Nanobody variants against a bacterial ester cyclase

The target, a bacterial ester cyclase or one domain of it: MADTEHDLESHYRAYLRALNERRLDDLVHFVRDTLTYNGEPMERRRYRDMIASDIAAVPDLRFDVGLLVVSGDQVACRLVFDCTPRHEFLGFVPDGGRVSFAEHVFYTFEDGRIATVWSLIDRDALARRLRRVSEG

The starting nanobody (VHH): EVQLVESGGGLVQPGGSLRLSCAASGFTFREYIMSWVRQAPGKGLEWIGRIFINGVVDYNPSLKSLVTISRDNSKNTLYLQMNSLRAEDTATYYCATAHYTDDGDRFDYWGQGTTVTVSS

Predicted complex (target, then binder):
Amino acid sequence: MADTEHDLESHYRAYLRALNERRLDDLVHFVRDTLTYNGEPMERRRYRDMIASDIAAVPDLRFDVGLLVVSGDQVACRLVFDCTPRHEFLGFVPDGGRVSFAEHVFYTFEDGRIATVWSLIDRDALARRLRRVSEG
Amino acid sequence: EVQLVESGGGLVQPGGSLRLSCAASGFTFREYIMSWVRQAPGKGLEWIGRIFINGVVDYNPSLKSLVTISRDNSKNTLYLQMNSLRAEDTATYYCATAHYTDDGDRFDYWGQGTTVTVSS
Repeated sequence: MADTEHDLESHYRAYLRALNERRLDDLVHFVRDTLTYNGEPMERRRYRDMIASDIAAVPDLRFDVGLLVVSGDQVACRLVFDCTPRHEFLGFVPDGGRVSFAEHVFYTFEDGRIATVWSLIDRDALARRLRRVSEG
Repeated sequence: EVQLVESGGGLVQPGGSLRLSCAASGFTFREYIMSWVRQAPGKGLEWIGRIFINGVVDYNPSLKSLVTISRDNSKNTLYLQMNSLRAEDTATYYCATAHYTDDGDRFDYWGQGTTVTVSS
């Protein structure tokens, strides 16, 4: 029980380290070929390319743990970001300055790889700091 | 079946401008990173740039001032705007689907190309 959850915690932290070191090809070791992302099926390629696109918009993006809970084959994480968007990001226009926000994510693992992701981003924190892309 | 069809090539005078289009079908265009690549006669492939899923564009630094890449997801179309064209811009221009790798892009599907000739 405790050893298995310690192993999953270490594995999840290795996943975040791969993202932070921009080793996106390593996602084959952390993400299933197909996963469910916020209720929709998604290929690992698309998941990787979404992350790559976010990094392209925010080159100094880091995936840092604020709170981490592991239970069985599930991980819940509050990710905290303090970064400098260089391009339109999450529907917001950069102003050249740093922004801080959080993302709450629930993961289910199958055979040591992410099978399900439920992601919720604190867009209100971004809205208080940045202007939205023009609504028309 | 994945298809990428480039168009808009032709003869243009030095200093001129040209917009190339790449019509995509057979896949969910909005979910892919897309690239433009060119090949001058007798030369190897030269990467022009890529446009990410969120619309961010990375350019070859040597071409950045000459080109603009854009996409219209509602039309499944990728664009390359080229300005201030010079004879050395004579090439066949290809669009490609790409996936990001740590060592650069890998190109999964290619179009047939459209030829641009810059000549007086």

The site was mostly helical, centred on target Arg45 to Ala57, with Arg23 to Asp25 and the loop residue His87 alongside. The binder's CDR1 lay against target Arg45, Arg46 and Asp49, CDR2 covered the small side chains of Ala52, Ser53, Ala56 and Ala57, and CDR3 reached across to Leu24 and Asp25. Numbering is sequential along each chain and follows no antibody scheme.

All structures and binding changes were computed, and none was checked by measurement. Each variant was built on, and compared with, the best design so far, called the incumbent.

Variant 1. With p.Glu31Asp/p.Ile33Thr, the target was predicted to be held about as tightly as before. The shorter Asp31 kept the salt bridge to target Arg46 but lost a backbone hydrogen bond to Arg45, and Thr33 only grazed target Asp49, where isoleucine had rested. Three contacts in the other loops also dropped out, so the interface apparently had some tolerance for small losses. The starting design remained the incumbent.

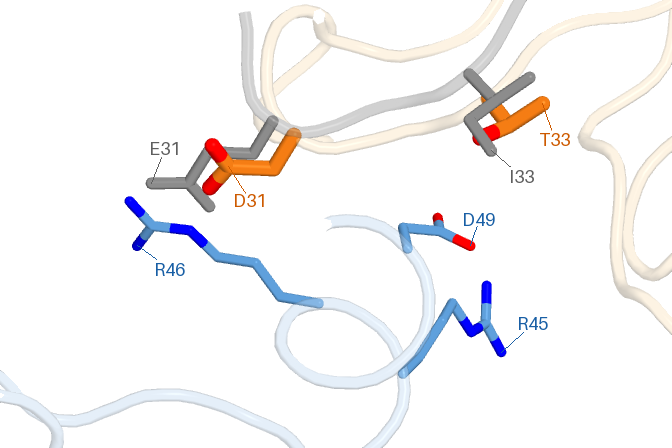
The p.Glu31Asp/p.Ile33Thr replacements beside target Arg45, Arg46 and Asp49, with old side chains gray, new ones orange and target residues blue. Dashes in these pictures mark polar contacts in a single prediction; only those that persist from model to model count as bonds in the text.

Variant 2. For p.Ile53Phe/p.Asp102Gln, predicted binding went down. Phe53 kept the contacts of isoleucine and added packing against target Met50 and Ser53. Gln102 removed a negative charge from beside target Asp25, but gave up the hydrogen bonds that aspartate had made with Leu24 and Asp25. Those bonds may have been worth more than the relief from repulsion, although the bulkier Phe53 could also have been responsible. Neither replacement was kept.

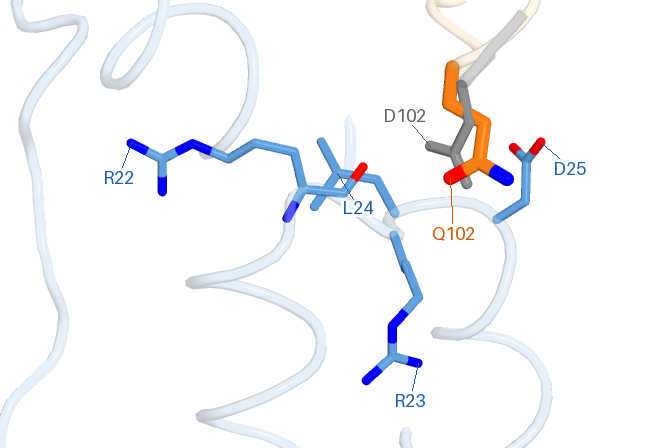
The p.Asp102Gln replacement beside target Arg22, Arg23, Leu24 and Asp25.

Variant 3. The expected effect of p.Tyr32Asp/p.Phe52Asn was much weaker binding. The nanobody could not be placed reliably, leaving only the old contacts to reason from. Tyr32 had leaned on target Arg45, and Phe52 had covered target Ala52, Ser53 and Ala56. Such small residues leave a shallow helical surface that suits a flat ring, and asparagine would probably cover it poorly, but two rings were removed at once.

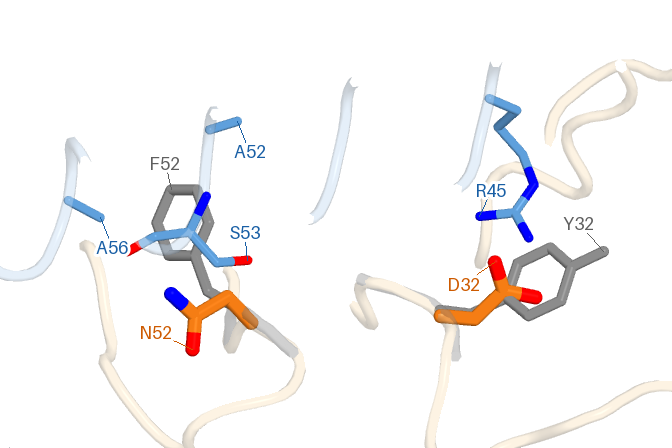
The p.Tyr32Asp/p.Phe52Asn variant laid onto the incumbent's pose, with target Arg45, Ala52, Ser53 and Ala56.

Variant 4. Had p.Glu31Asp/p.Tyr100Arg been adopted, the predicted hold on the target would have been weaker. Asp31 again paired with target Arg46. Arg100 formed a salt bridge to target Asp25, but the tyrosine's packing against Leu24 and Ala52 was gone. The pose shifted, and binder Asp102 lost its hydrogen bond to the target Leu24 backbone. Since Asp31 had been tolerated in variant 1, arginine was the likelier cause, its charge pair seemingly a poor exchange for nonpolar contact.

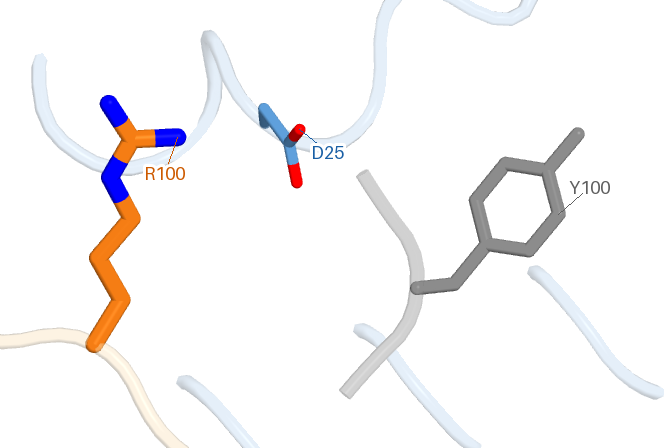
The p.Tyr100Arg replacement and target Asp25, with the old binder laid onto the new pose.

Variant 5. For p.Phe52Gly/p.Val56Ala, computed binding fell steeply. No dependable pose emerged. Binder Phe52 and Val56 had together covered the target from Ala52 to Ala57, with the valine also touching His87. Trimming both presumably left too little nonpolar surface to meet target residues that were mostly short themselves.

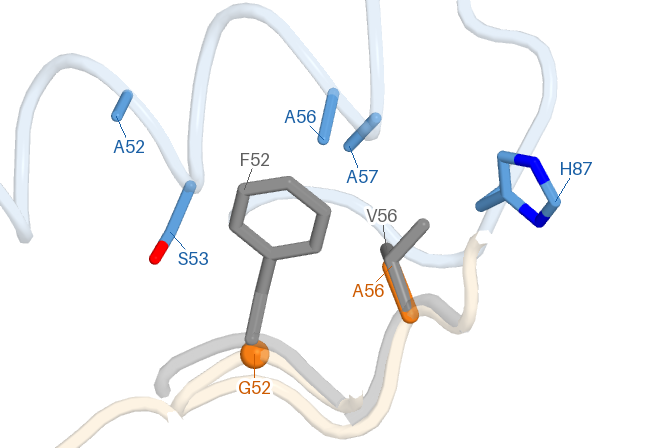
The p.Phe52Gly/p.Val56Ala variant laid onto the incumbent's pose, with target Ala52, Ser53, Ala56, Ala57 and His87.

Variant 6. The predicted effect of p.Glu31Trp/p.Phe52Ser was far weaker binding. The complex was too uncertain for new contacts to be read. Tryptophan could not have replaced the salt bridge from Glu31 to target Arg46, and serine offered little to the alanine patch. Loss of the ring at binder position 52 was shared with variants 3 and 5, which made it the stronger suspect.

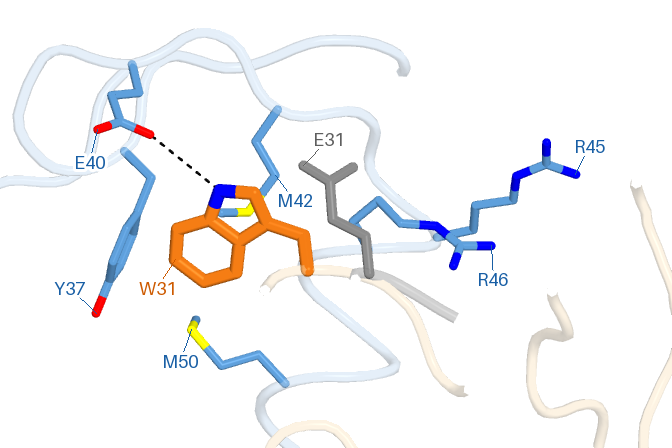
The p.Glu31Trp replacement among target Tyr37, Glu40, Met42, Arg45, Arg46 and Met50.

Variant 7. With p.Tyr32Ser/p.Ile33Lys, the target was expected to be held much more weakly. Ile33 had rested against target Asp49, so a lysine there might have formed a salt bridge, but no credible binding geometry appeared. Losing the Tyr32 ring from target Arg45, or forcing a long charged chain into a packed position, could each have accounted for this.

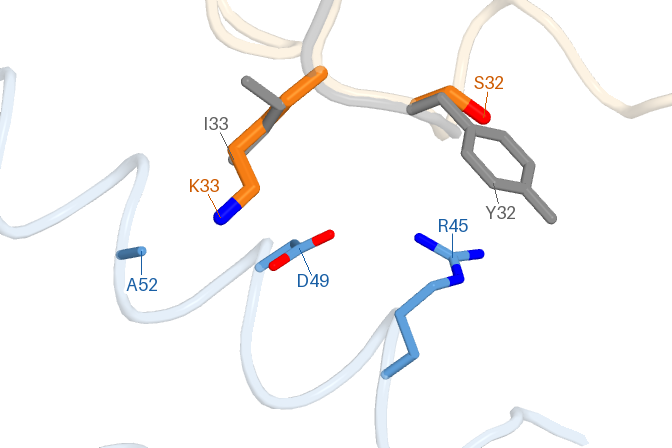
The p.Tyr32Ser/p.Ile33Lys variant laid onto the incumbent's pose, with target Arg45, Asp49 and Ala52.

Variant 8. For p.Phe52Met/p.Tyr100Ile, modelled binding dropped sharply. Met52 still reached target Ala52, Ser53 and Ala56, whereas Ile100 lost target Leu24 and only brushed Arg48, Asp49 and Ala52. Hydrophobic character alone was apparently insufficient at one or both positions. Flexible methionine and branched isoleucine both lack the broad, rigid face of an aromatic ring.

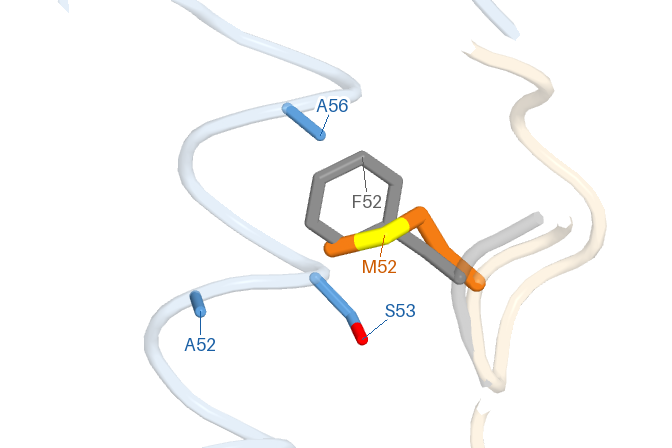
The p.Phe52Met replacement over target Ala52, Ser53 and Ala56.

Variant 9. The expected effect of p.Glu31Tyr/p.Phe52Trp was stronger binding. Tyr31 gave up the salt bridge to target Arg46 and the backbone hydrogen bond to Arg45. It still lay against Arg46, however, and reached the target's strand residues, touching Met42 and hydrogen bonding to Glu40. Trp52 set a larger ring on the same three residues that phenylalanine had covered. Salt bridges appeared from binder Arg30 to target Glu40 and from binder Asp108 to target Arg45, while Tyr32 moved from target Arg45 to Arg46. The wider footprint plausibly helped, though neither replacement was tested alone. This variant became the incumbent.

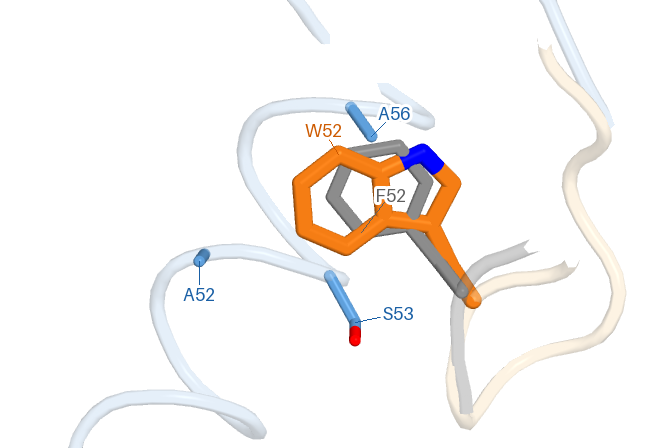
The p.Phe52Trp replacement over target Ala52, Ser53 and Ala56.

Variant 10. Had p.Tyr31Leu/p.Ile53Phe been adopted, the predicted hold would have been far weaker. The binder found no trustworthy placement. Leucine had no hydroxyl to offer target Glu40, and phenylalanine may have fitted poorly where Ile53 had nestled against target Asp49 and Met50. Phe53 had also accompanied the decline in variant 2, again with a second replacement.

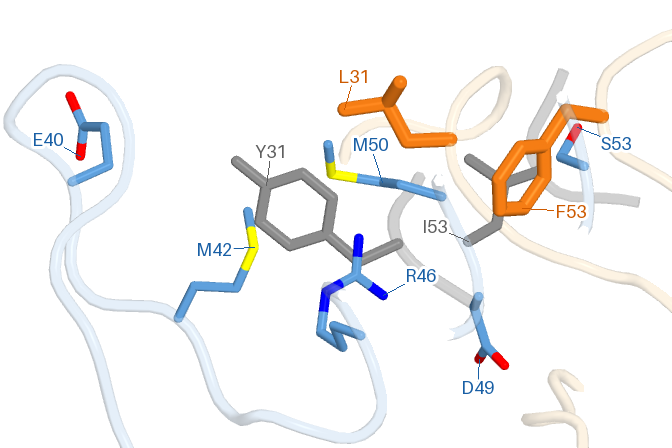
The p.Tyr31Leu/p.Ile53Phe replacements with target Glu40, Met42, Arg46, Asp49, Met50 and Ser53.

Variant 11. For p.Ile53Leu/p.Val56Thr, predicted binding went down a long way. Leu53 still touched target Asp49 and Met50 but lost the backbone hydrogen bond to Ser53. Thr56 kept target His87 and exchanged Ala57 for Ala56, and binder Tyr100 gained contact with target Arg48. Altered branching may have disturbed the CDR2 backbone, and threonine brought a hydroxyl to a largely nonpolar spot, but such modest contact changes did not fully explain so large a loss.

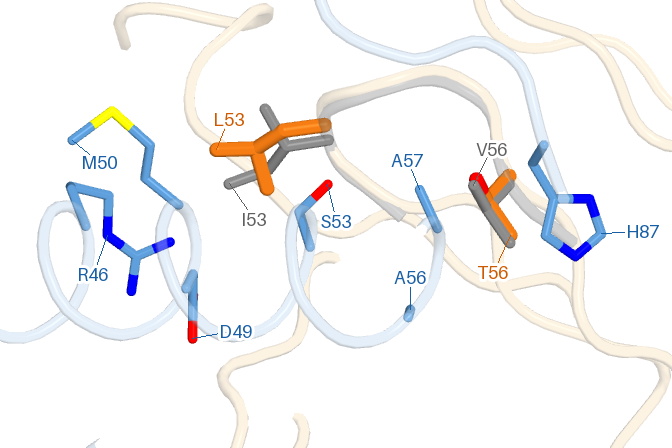
The p.Ile53Leu/p.Val56Thr replacements with target Asp49, Met50, Ser53, Ala56, Ala57 and His87.

Variant 12. The computed effect of p.Tyr32Asp/p.Ile53Ala was much weaker binding. Asp32 traded packing against target Arg46 for a salt bridge with Arg45, and Ala53 made no lasting contact. Binder Asn54 gained a hydrogen bond to target Ser53, but Arg30 and Tyr31 both let go of target Glu40, and Tyr31 also left Met42. As in variant 4, a new charge pair apparently could not repay lost packing and disturbed neighbours.

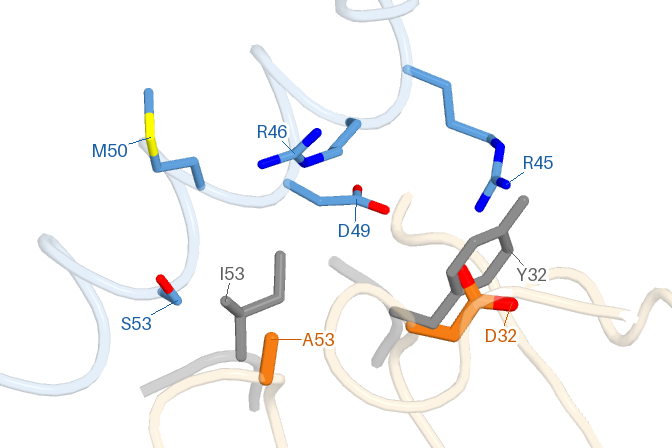
The p.Tyr32Asp/p.Ile53Ala replacements with target Arg45, Arg46, Asp49, Met50 and Ser53.

Variant 13. With p.Tyr32Trp/p.Tyr100Asn, the target was predicted to be held far more weakly. There was no reliable pose to inspect. In the incumbent, Tyr100 had spanned target Leu24 and Ala52 and made backbone hydrogen bonds with Arg48 and Asp49. Asparagine was probably too short and polar to bridge those two helices. Tryptophan may also have been too bulky for the place Tyr32 had occupied against target Arg46.

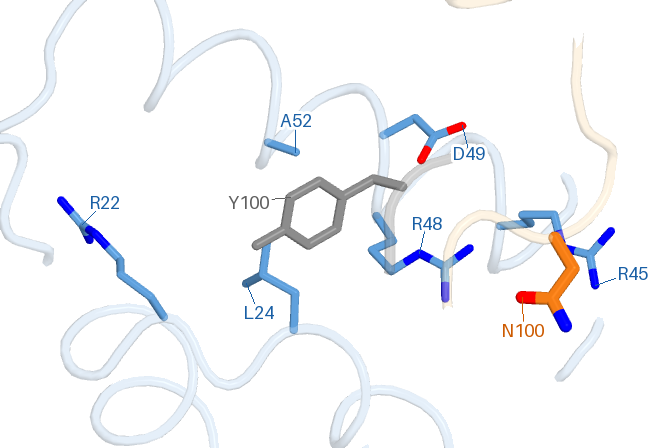
The p.Tyr100Asn replacement laid onto the incumbent's pose, with target Arg22, Leu24, Arg45, Arg48, Asp49 and Ala52.

Variant 14. For p.Tyr31Glu/p.Asp102Phe, expected binding fell heavily. The complex was again poorly defined. Returning to Glu31 removed the ring that had reached target Glu40 and Met42, but glutamate had been compatible with the starting pose, which cast suspicion on Phe102. Its side chain could not have reproduced the aspartate's hydrogen bonds to the backbone of target Leu24 and Asp25.

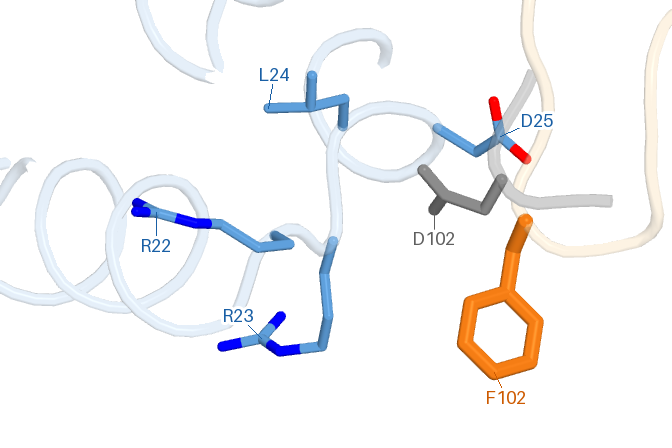
The p.Asp102Phe replacement beside target Arg22, Arg23, Leu24 and Asp25.

Variant 15. The predicted effect of p.Trp52Tyr/p.Asp105Phe was stronger binding. Tyr52 covered target Ala52, Ser53 and Ala56, as tryptophan had, and binder position 105 made no persistent target contact before or after. The only addition was Tyr100 resting against target Arg48, which had also occurred in variant 11, so the contacts did not explain the gain. A better ring fit or an indirect effect on CDR3 was possible. Both replacements were kept.

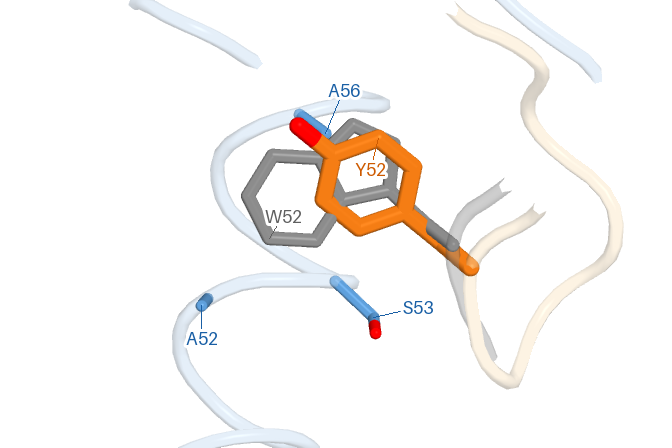
The p.Trp52Tyr replacement over target Ala52, Ser53 and Ala56.

Variant 15 was the best design overall: EVQLVESGGGLVQPGGSLRLSCAASGFTFRYYIMSWVRQAPGKGLEWIGRIYINGVVDYNPSLKSLVTISRDNSKNTLYLQMNSLRAEDTATYYCATAHYTDDGFRFDYWGQGTTVTVSS

It differed from the start by p.Glu31Tyr/p.Phe52Tyr/p.Asp105Phe and was predicted to bind far better, with a confidently modelled interface.

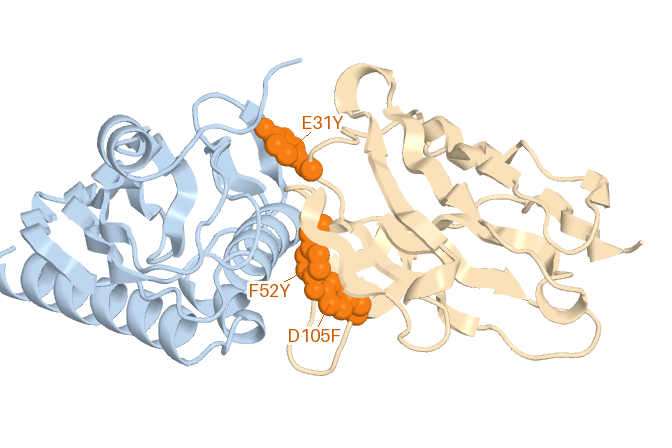
The whole final complex, with the target pale blue, the binder pale orange and side chains that differ from the start as orange spheres.

Against this target, the predictions favored aromatic rings at the main packing positions. Binder position 52 suited phenylalanine, tryptophan or tyrosine over the target's Ala52, Ser53 and Ala56 patch, and Tyr100 bridged target Leu24 and Ala52. In the leading designs, Tyr31 extended the interface to target Glu40 and Met42, with Tyr32 against Arg46 and salt bridges supplied by binder Arg30 and Asp108. The predictions also favored keeping the beta-branched, nonpolar Ile53 and Val56 along the helix, and Asp102 bonded to the target backbone despite the like charge of nearby Asp25. They disfavored removing rings, trading packing for a single salt bridge, and even a conservative pair of replacements at binder positions 53 and 56. Because replacements always came in pairs, each preference for an individual residue remained an inference.